Designing a minibinder against a PadR family transcriptional regulator

The starting design was a helical minibinder of 90 residues, modelled with its third helix lying across the target and its first and fourth helices adding contacts. The target was a PadR family transcriptional regulator from Alphaproteobacteria.

Target sequence: MARAPNTSPQAIKLFSAMVSGANQWRHGYDLMQASGLKSGTLYPLLIRLTESDLLESQWSETEGGRPRARQVYRLTKNGISFASSLLAEECVRDLFKPVASP

Starting binder: HLLTMDEALAEFKAKVNKLMKKSNGKYSRAKLRRILREIARELRKKAARRTVRSVILAEIGYLSHKADMEGDEEAEEMAEILAEILKEYQ

The two are predicted to dock like this:
């Protein structure tokens, strides 16, 4: 039985970190800090999400400073839609817990 | 039996750290490239291509951060070299 792709708790953490400021290109280190994911979890996830067209990546080099090759990521339009739906689903699931709200 | 992502990352990071200590900023770009390519090729014998891609990306992220925070020119150069090597594992 195949599980639904890109819906793991780790994916939810990454999407949560990326939806605010979704137009910004983010370095992997910044994403580790924002999501709380370790590099051993983050980077396979980044590759899978890029292959699914939920993220896009590019190499970033600075002008005016020293050149460097850094990979940066942001959500695609498909990724924003997918992440928004997934996060809304997670919120609804949490509302059905047996807890009285004042 | 192929290495997991965690095992591959630990092995690769250990070898890159050892290279940095041995080099102490004195190795040429060509020598760094030759050694880094060999490290990646050895890892590929024990890990899937997708795993090697992930490991190289993770190390680029670490080395780029180290270069930014410490002004470590060799770390920046190694990150650039690994970015070139990564193209071989697309």
């Amino acid at each position: 039985m195949a599980r639904a792709p890109n819906t793991s708790p780790q994916a939810i953490k990454l999407f949560s970190a990326m939806v605010s400021g979704a137009n910004q290109w983010r370095h992997g280190y910044d994403l580790m800090q924002a999501s709380g994911l370790k590099s051993g979890t983050l980077y396979p996830l980044l590759i899978r999400l890029t292959e699914s067209d939920l993220l896009e990546s590019q190499w970033s080099e600075t002008e005016g400073g020293r050149p460097r090759a850094r990979q940066v990521y942001r959500l695609t339009k498909n990724g924003i839609s997918f992440a928004s739906s997934l996060l809304a689903e997670e919120c609804v699931r949490d509302l059905f817990k047996p807890v009285a709200s004042p | 039996h192929l290495l997991t992502m965690d095992e591959a990352l630990a092995e690769f990071k250990a070898k890159v750290n050892k290279l940095m200590k041995k080099s102490n900023g004195k190795y040429s770009r060509a020598k760094l490239r030759r050694i880094l390519r060999e490290i990646a090729r050895e890892l590929r014998k024990k890990a899937a291509r997708r795993t090697v891609r992930s490991v190289i990306l993770a190390e680029i992220g670490y080395l780029s951060h180290k270069a930014d925070m410490e002004g470590d020119e060799e770390a920046e150069e190694m990150a650039e070299i690994l970015a070139e090597i990564l193209k071989e594992y697309q």

On binder helix 3, S54, L57 and A58 lay against target Y43, with target P44 and I47 close by, while R50 and R53 formed salt bridges to target E51. Farther along, binder H65 met target Y29, and D68 paired with target loop residues R68 and R70. Binder I60, A83 and L86 gathered around W59 on a target strand, and M5 rested on target G40 and P44.

Each candidate carried mutations in the binder and was compared with the incumbent, the best design so far. All structures and outcomes came from computational prediction, and none was confirmed by experiment.

1. M5F+R50K+Y62A was predicted to diminish binding severely. No reliable pose emerged, so the new contacts were unknown. The mutations put a rigid ring where methionine had met target G40 and P44, shortened the partner of target E51, and removed a tyrosine that had no steady contact. Their effects could not be separated.

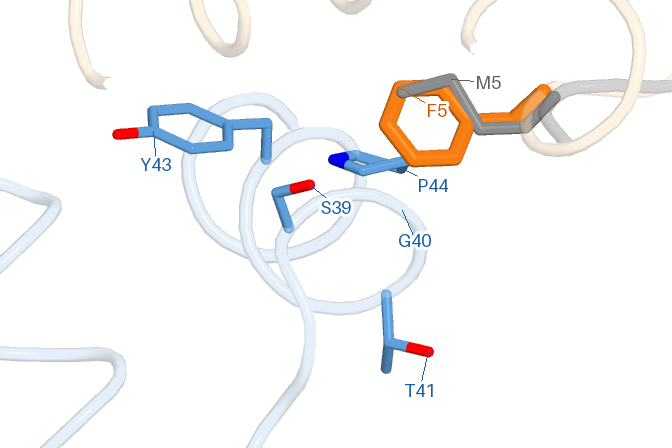
M5F overlaid on the incumbent's pose near target G40 and P44, with the old side chain gray, the new one orange and target residues blue. Only one of the repeated predictions is pictured each time, with dashes for its possible hydrogen bonds; only those that persist from model to model count as bonds in the text.

2. With A58W+E73Q+E76S, the modelled interface deteriorated sharply and the placement became uncertain. Binder A58 had sat against target Y43, where tryptophan may have been too bulky. The other mutations removed negative charges near target R66 and R68, possibly weakening attraction to that basic loop.

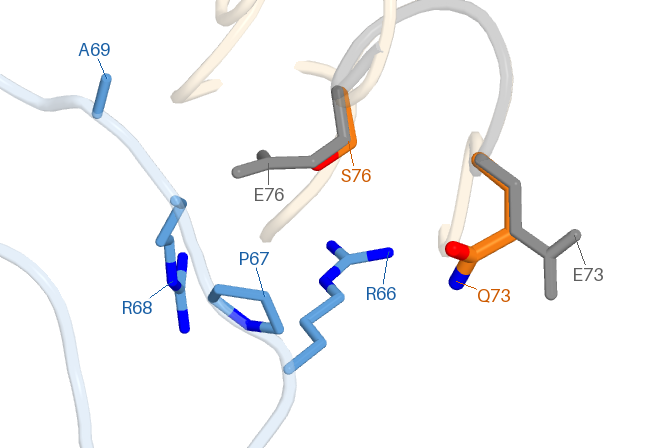
E73Q and E76S overlaid on the incumbent's pose beside target R66 and R68.

3. M5F+R50K+H65M was expected to be a weaker binder. Alongside the pair from the first candidate, it replaced the histidine against target Y29 with a flexible, nonpolar chain. The model could not place it reliably, leaving the cause open.

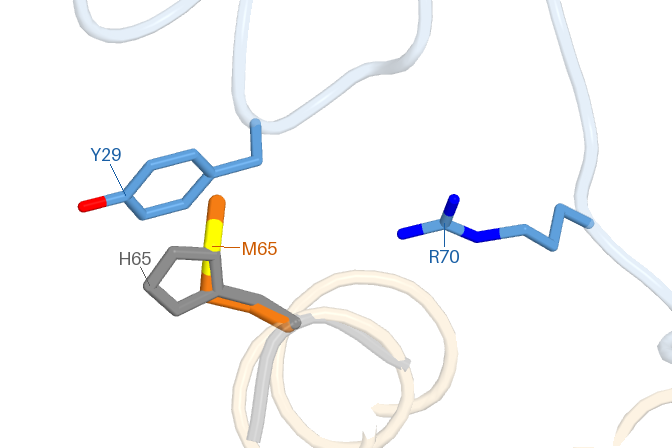
H65M overlaid on the incumbent's pose near target Y29 and R70.

4. A67E+E76Y was predicted to be damaging. Binder A67 had made no consistent contact, whereas E76 had lain against target R68. Trading that acid for an aromatic ring may have suited the arginine poorly, but there was no dependable pose to test the idea.

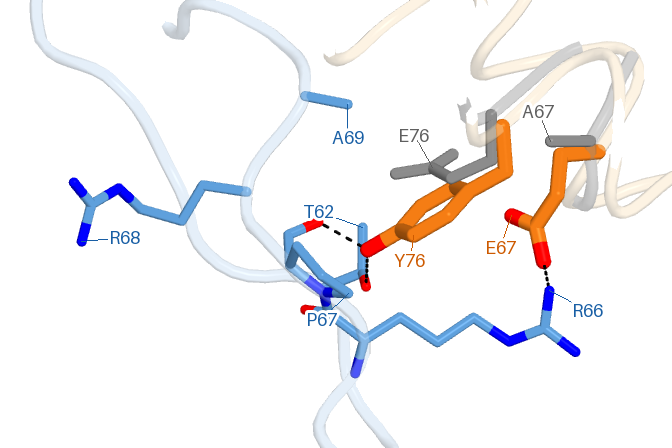
A67E and E76Y near target R66, P67 and R68.

5. The modelled interface deteriorated greatly under A58V+S64G. Valine added branched bulk where alanine had touched target Y43, and glycine removed the side chain that had met target R70. No trustworthy pose resulted, so neither mutation could be blamed individually.

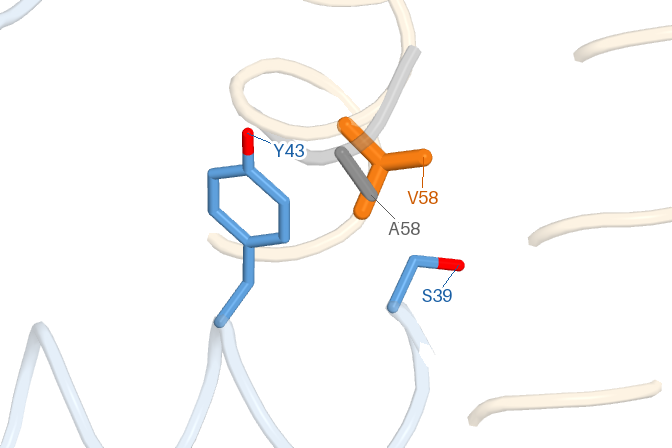
A58V beside target S39 and Y43.

6. A58L+E80S was expected to be a much weaker binder, and it too lacked a settled pose. Binder E80 had only grazed target A69, making the larger side chain against target Y43 a plausible suspect. Serine might also have destabilized binder helix 4.

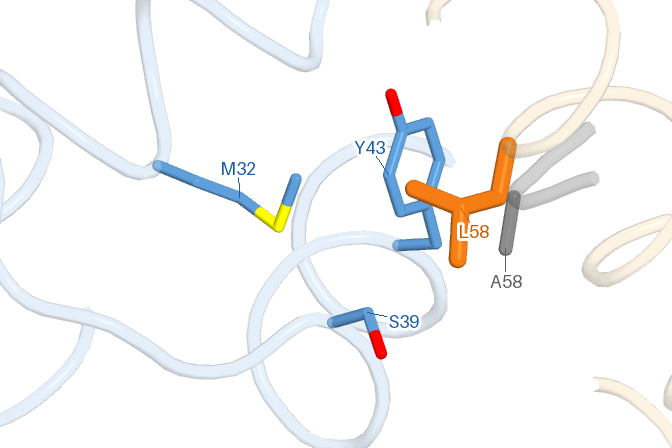
A58L near target M32, S39 and Y43.

7. M5F+R50K+A79I was predicted to diminish binding. Binder A79 had no regular target partner, and the variant's position was unresolved. M5F+R50K had now appeared in three losing candidates, which cast suspicion on the pair without distinguishing the change at target P44 from that at E51.

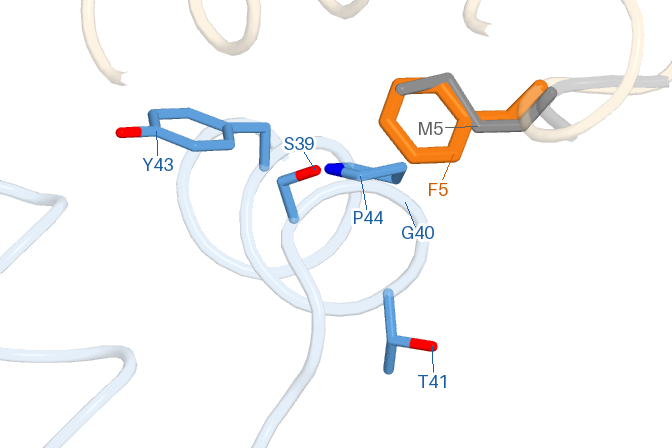
M5F overlaid on the incumbent's pose among target S39, G40, Y43 and P44.

8. G61L+H65W+E76M was predicted to be highly damaging. Binder G61 had brushed target H27 and Y43, so leucine may have found little room there. Tryptophan added bulk where histidine had met target Y29, and methionine removed the charge beside target R68. Without a credible pose, these explanations remained conjecture.

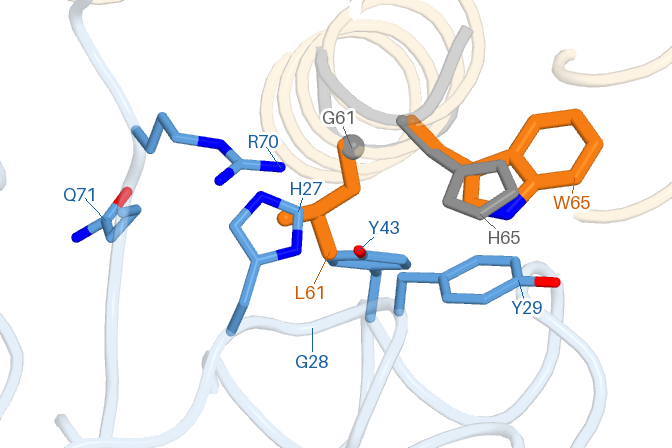
G61L and H65W overlaid on the incumbent's pose near target H27, Y29 and Y43.

9. With M5L+L86S, the modelled interface deteriorated. Binder L86 had covered part of target W59, and a small, polar serine would be a poor substitute against an indole ring. Leucine also reshaped the side chain facing target G40 and P44, and the uncertain pose left both possibilities open.

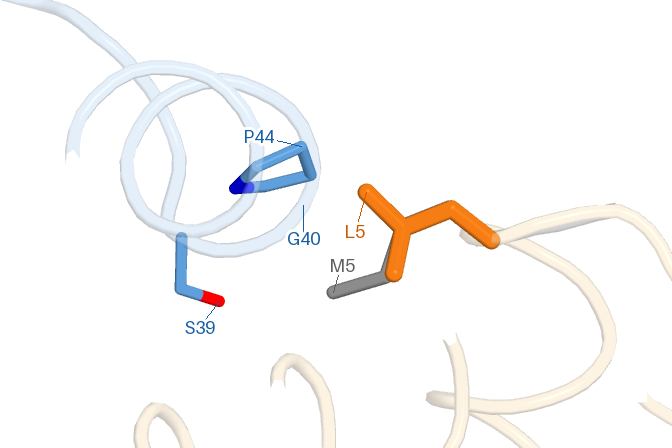
M5L overlaid on the incumbent's pose near target G40 and P44.

10. R53N+E73D was predicted to be tolerated, with essentially no change. Binder N53 lost the arginine's salt bridge to target E51 and only skimmed I47, while D73 gave up a faint contact with target R66. These interactions apparently contributed little, as often happens with exposed charge pairs that compete with water. The starting design remained the incumbent.

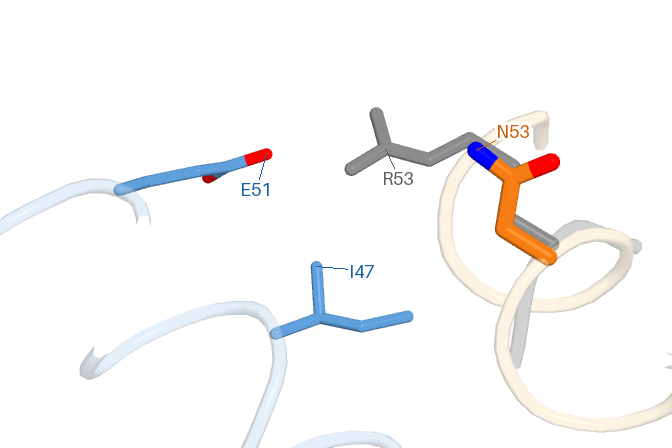
R53N beside target I47 and E51.

11. With A58V+H65T, the modelled interface improved greatly, and this candidate became the incumbent. Binder V58 reached target Y43, P44 and I47, where alanine had met only Y43, suggesting that valine filled a hydrophobic hollow. In place of histidine's contact with target Y29, T65 lay against target M32 and hydrogen-bonded to Y43. The pose also shifted. Binder L9 took over from M5 at target P44, S54 hydrogen-bonded to target E51 as the R50 salt bridge disappeared, and I60 gained target A69. Since A58V had also been in candidate 5, its value probably depended on its companion.

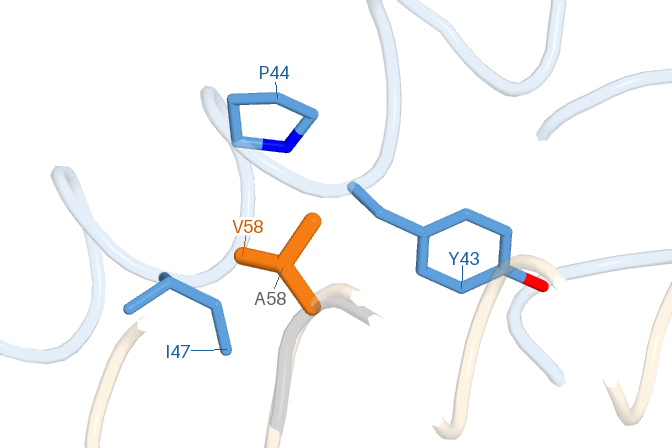
A58V beside target Y43, P44 and I47, with the old binder laid onto the new pose.

12. R50P+V58I left predicted binding about the same, and was not carried forward. Binder I58 touched the same target residues as valine, Y43, P44 and I47, so the hollow seemed to accept an extra methyl group. Position 50 no longer had a steady partner, which may explain why even proline was tolerated.

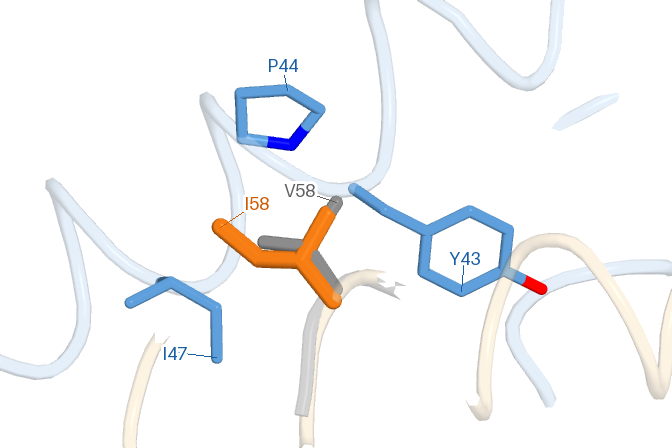
V58I against target Y43, P44 and I47.

13. Y62M+E74V was predicted to boost binding and became the incumbent. In the shifted pose, binder Y62 had covered target S39, G40, Y43 and P44, and methionine kept all but P44. Its flexible chain may have fitted that helical surface more comfortably. Position 74 made no steady contact before or after, and binder E76 lost a salt bridge to target R68, so the contacts did not readily explain the gain.

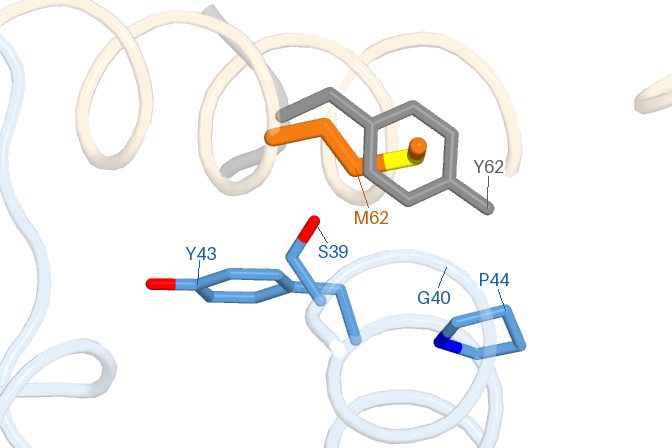
Y62M against target S39, G40, Y43 and P44.

14. M62P+E76D was expected to be a far weaker binder, with no dependable pose. Proline removed the chain covering target S39, G40 and Y43, and it lacks the backbone NH needed for regular helical bonding, so it probably distorted helix 3. Aspartate kept the charge at binder position 76 but may have been too short to reach target R70.

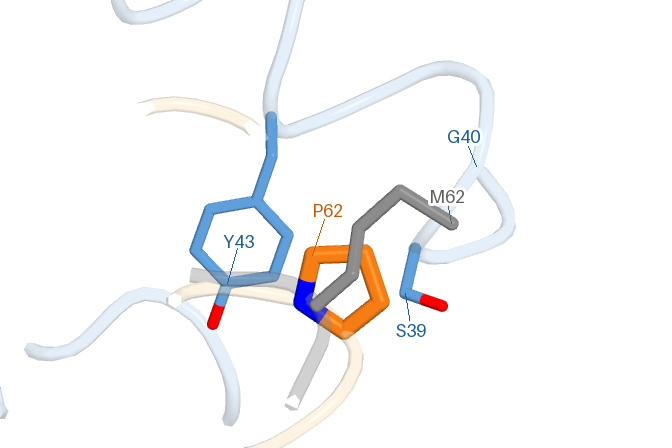
M62P near target S39, G40 and Y43.

15. V58L+E76Q was predicted to be strongly damaging. Binder L58 kept target P44 and I47 but lost Y43. Q76 exchanged the salt bridge to target R70 for hydrogen bonds to R70 and the A69 backbone. New contacts appeared, including a salt bridge from binder E73 to target R68, but binder L9, L57 and I60 parted from target P44, W59 and A69, respectively. Leucine branches farther from the backbone than valine or isoleucine and may have unsettled the packing, although the lost charge could also have mattered.

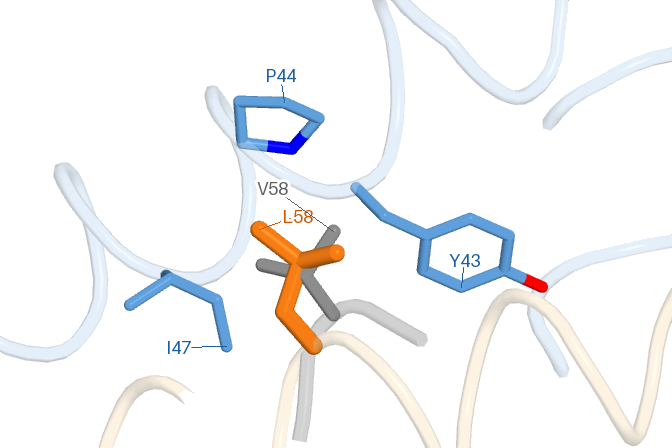
V58L near target Y43, P44 and I47.

16. S54H+D68N+A79K made the modelled interface deteriorate markedly, and no clear pose remained. Histidine replaced the small hydrogen-bond donor to target E51, and asparagine neutralized the partner of target R68 and R70. Lysine added positive charge near target A69, in the same basic loop. Crowding and poorer charge matching were both plausible causes.

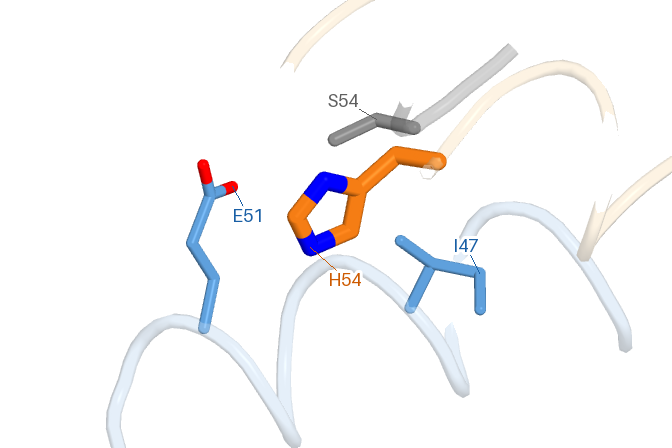
S54H beside target I47 and E51.

17. M5F+S64G+A83K was predicted to be advantageous and became the incumbent. Binder F5 settled against target P44, a favorable pairing of aromatic ring and proline, where methionine had only grazed I47. G64 replaced serine's packing against target R70 with a backbone hydrogen bond. K83 lay along target W59 and A69, which alanine had scarcely reached, presumably using its long hydrocarbon stem. No single mutation could take the credit, but M5F and S64G had both appeared in earlier losses, underlining the importance of context.

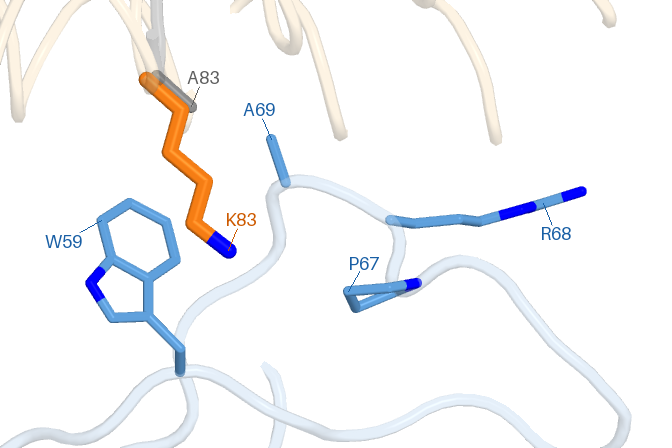
A83K beside target W59 and A69.

18. L57A+D68S was predicted to diminish binding greatly. Binder A57 still touched target I47 but no longer reached W59. S68 made a hydrogen bond to target R70 in place of aspartate's salt bridges to R68 and R70. Binder E76 gained a bridge to target R68, while T65 lost target Y29. Reduced hydrophobic cover and weaker charge pairing could each have contributed.

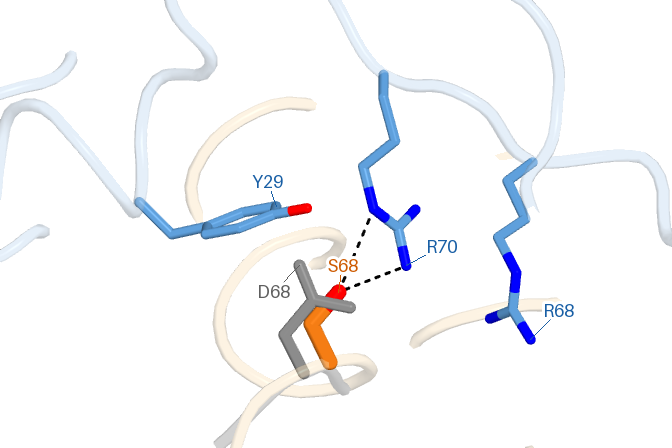
D68S near target Y29, R68 and R70.

The best design overall was candidate 17, which carried M5F+A58V+Y62M+S64G+H65T+E74V+A83K relative to the start. It had a confidently modelled interface and was expected to be a much stronger binder than the starting design.

Final binder: HLLTFDEALAEFKAKVNKLMKKSNGKYSRAKLRRILREIARELRKKAARRTVRSVILVEIGMLGTKADMEGDEVAEEMAEILKEILKEYQ

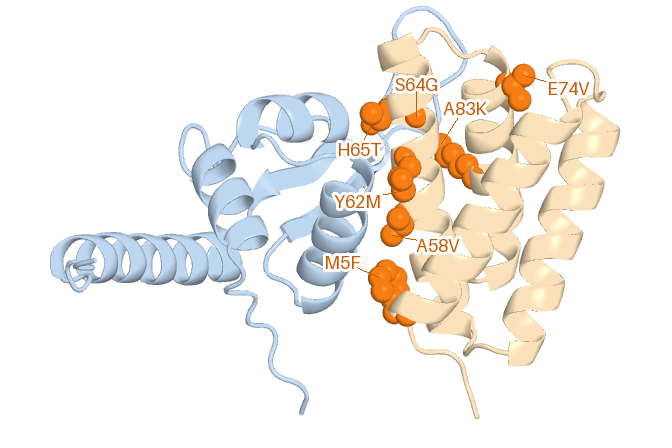
The final complex, with the target pale blue, the binder pale orange and side chains that differ from the start as orange spheres.

The predictions favored close hydrophobic packing around target Y43, P44 and I47. This came from a beta-branched valine or isoleucine at binder position 58, flexible methionine at 62, and F5 and L9 over the proline. Small hydroxyl-bearing side chains suited the polar groups nearby, with binder T65 bonding to target Y43 and S54 to target E51. Target W59 was best served by long nonpolar surfaces, supplied by binder L57, I60, L86 and the stem of K83. At target R68 and R70, the models favored acidic D68 and E76 on the binder, with G64 offering its backbone.

The predictions argued against leucine or tryptophan at binder position 58, bulk at 61, proline at 62, smaller side chains facing target W59, and loss of the acids facing the arginine loop. The binder's original salt bridges to target E51 appeared dispensable. Because every candidate combined mutations, these preferences remained inferences, strongest where several candidates agreed.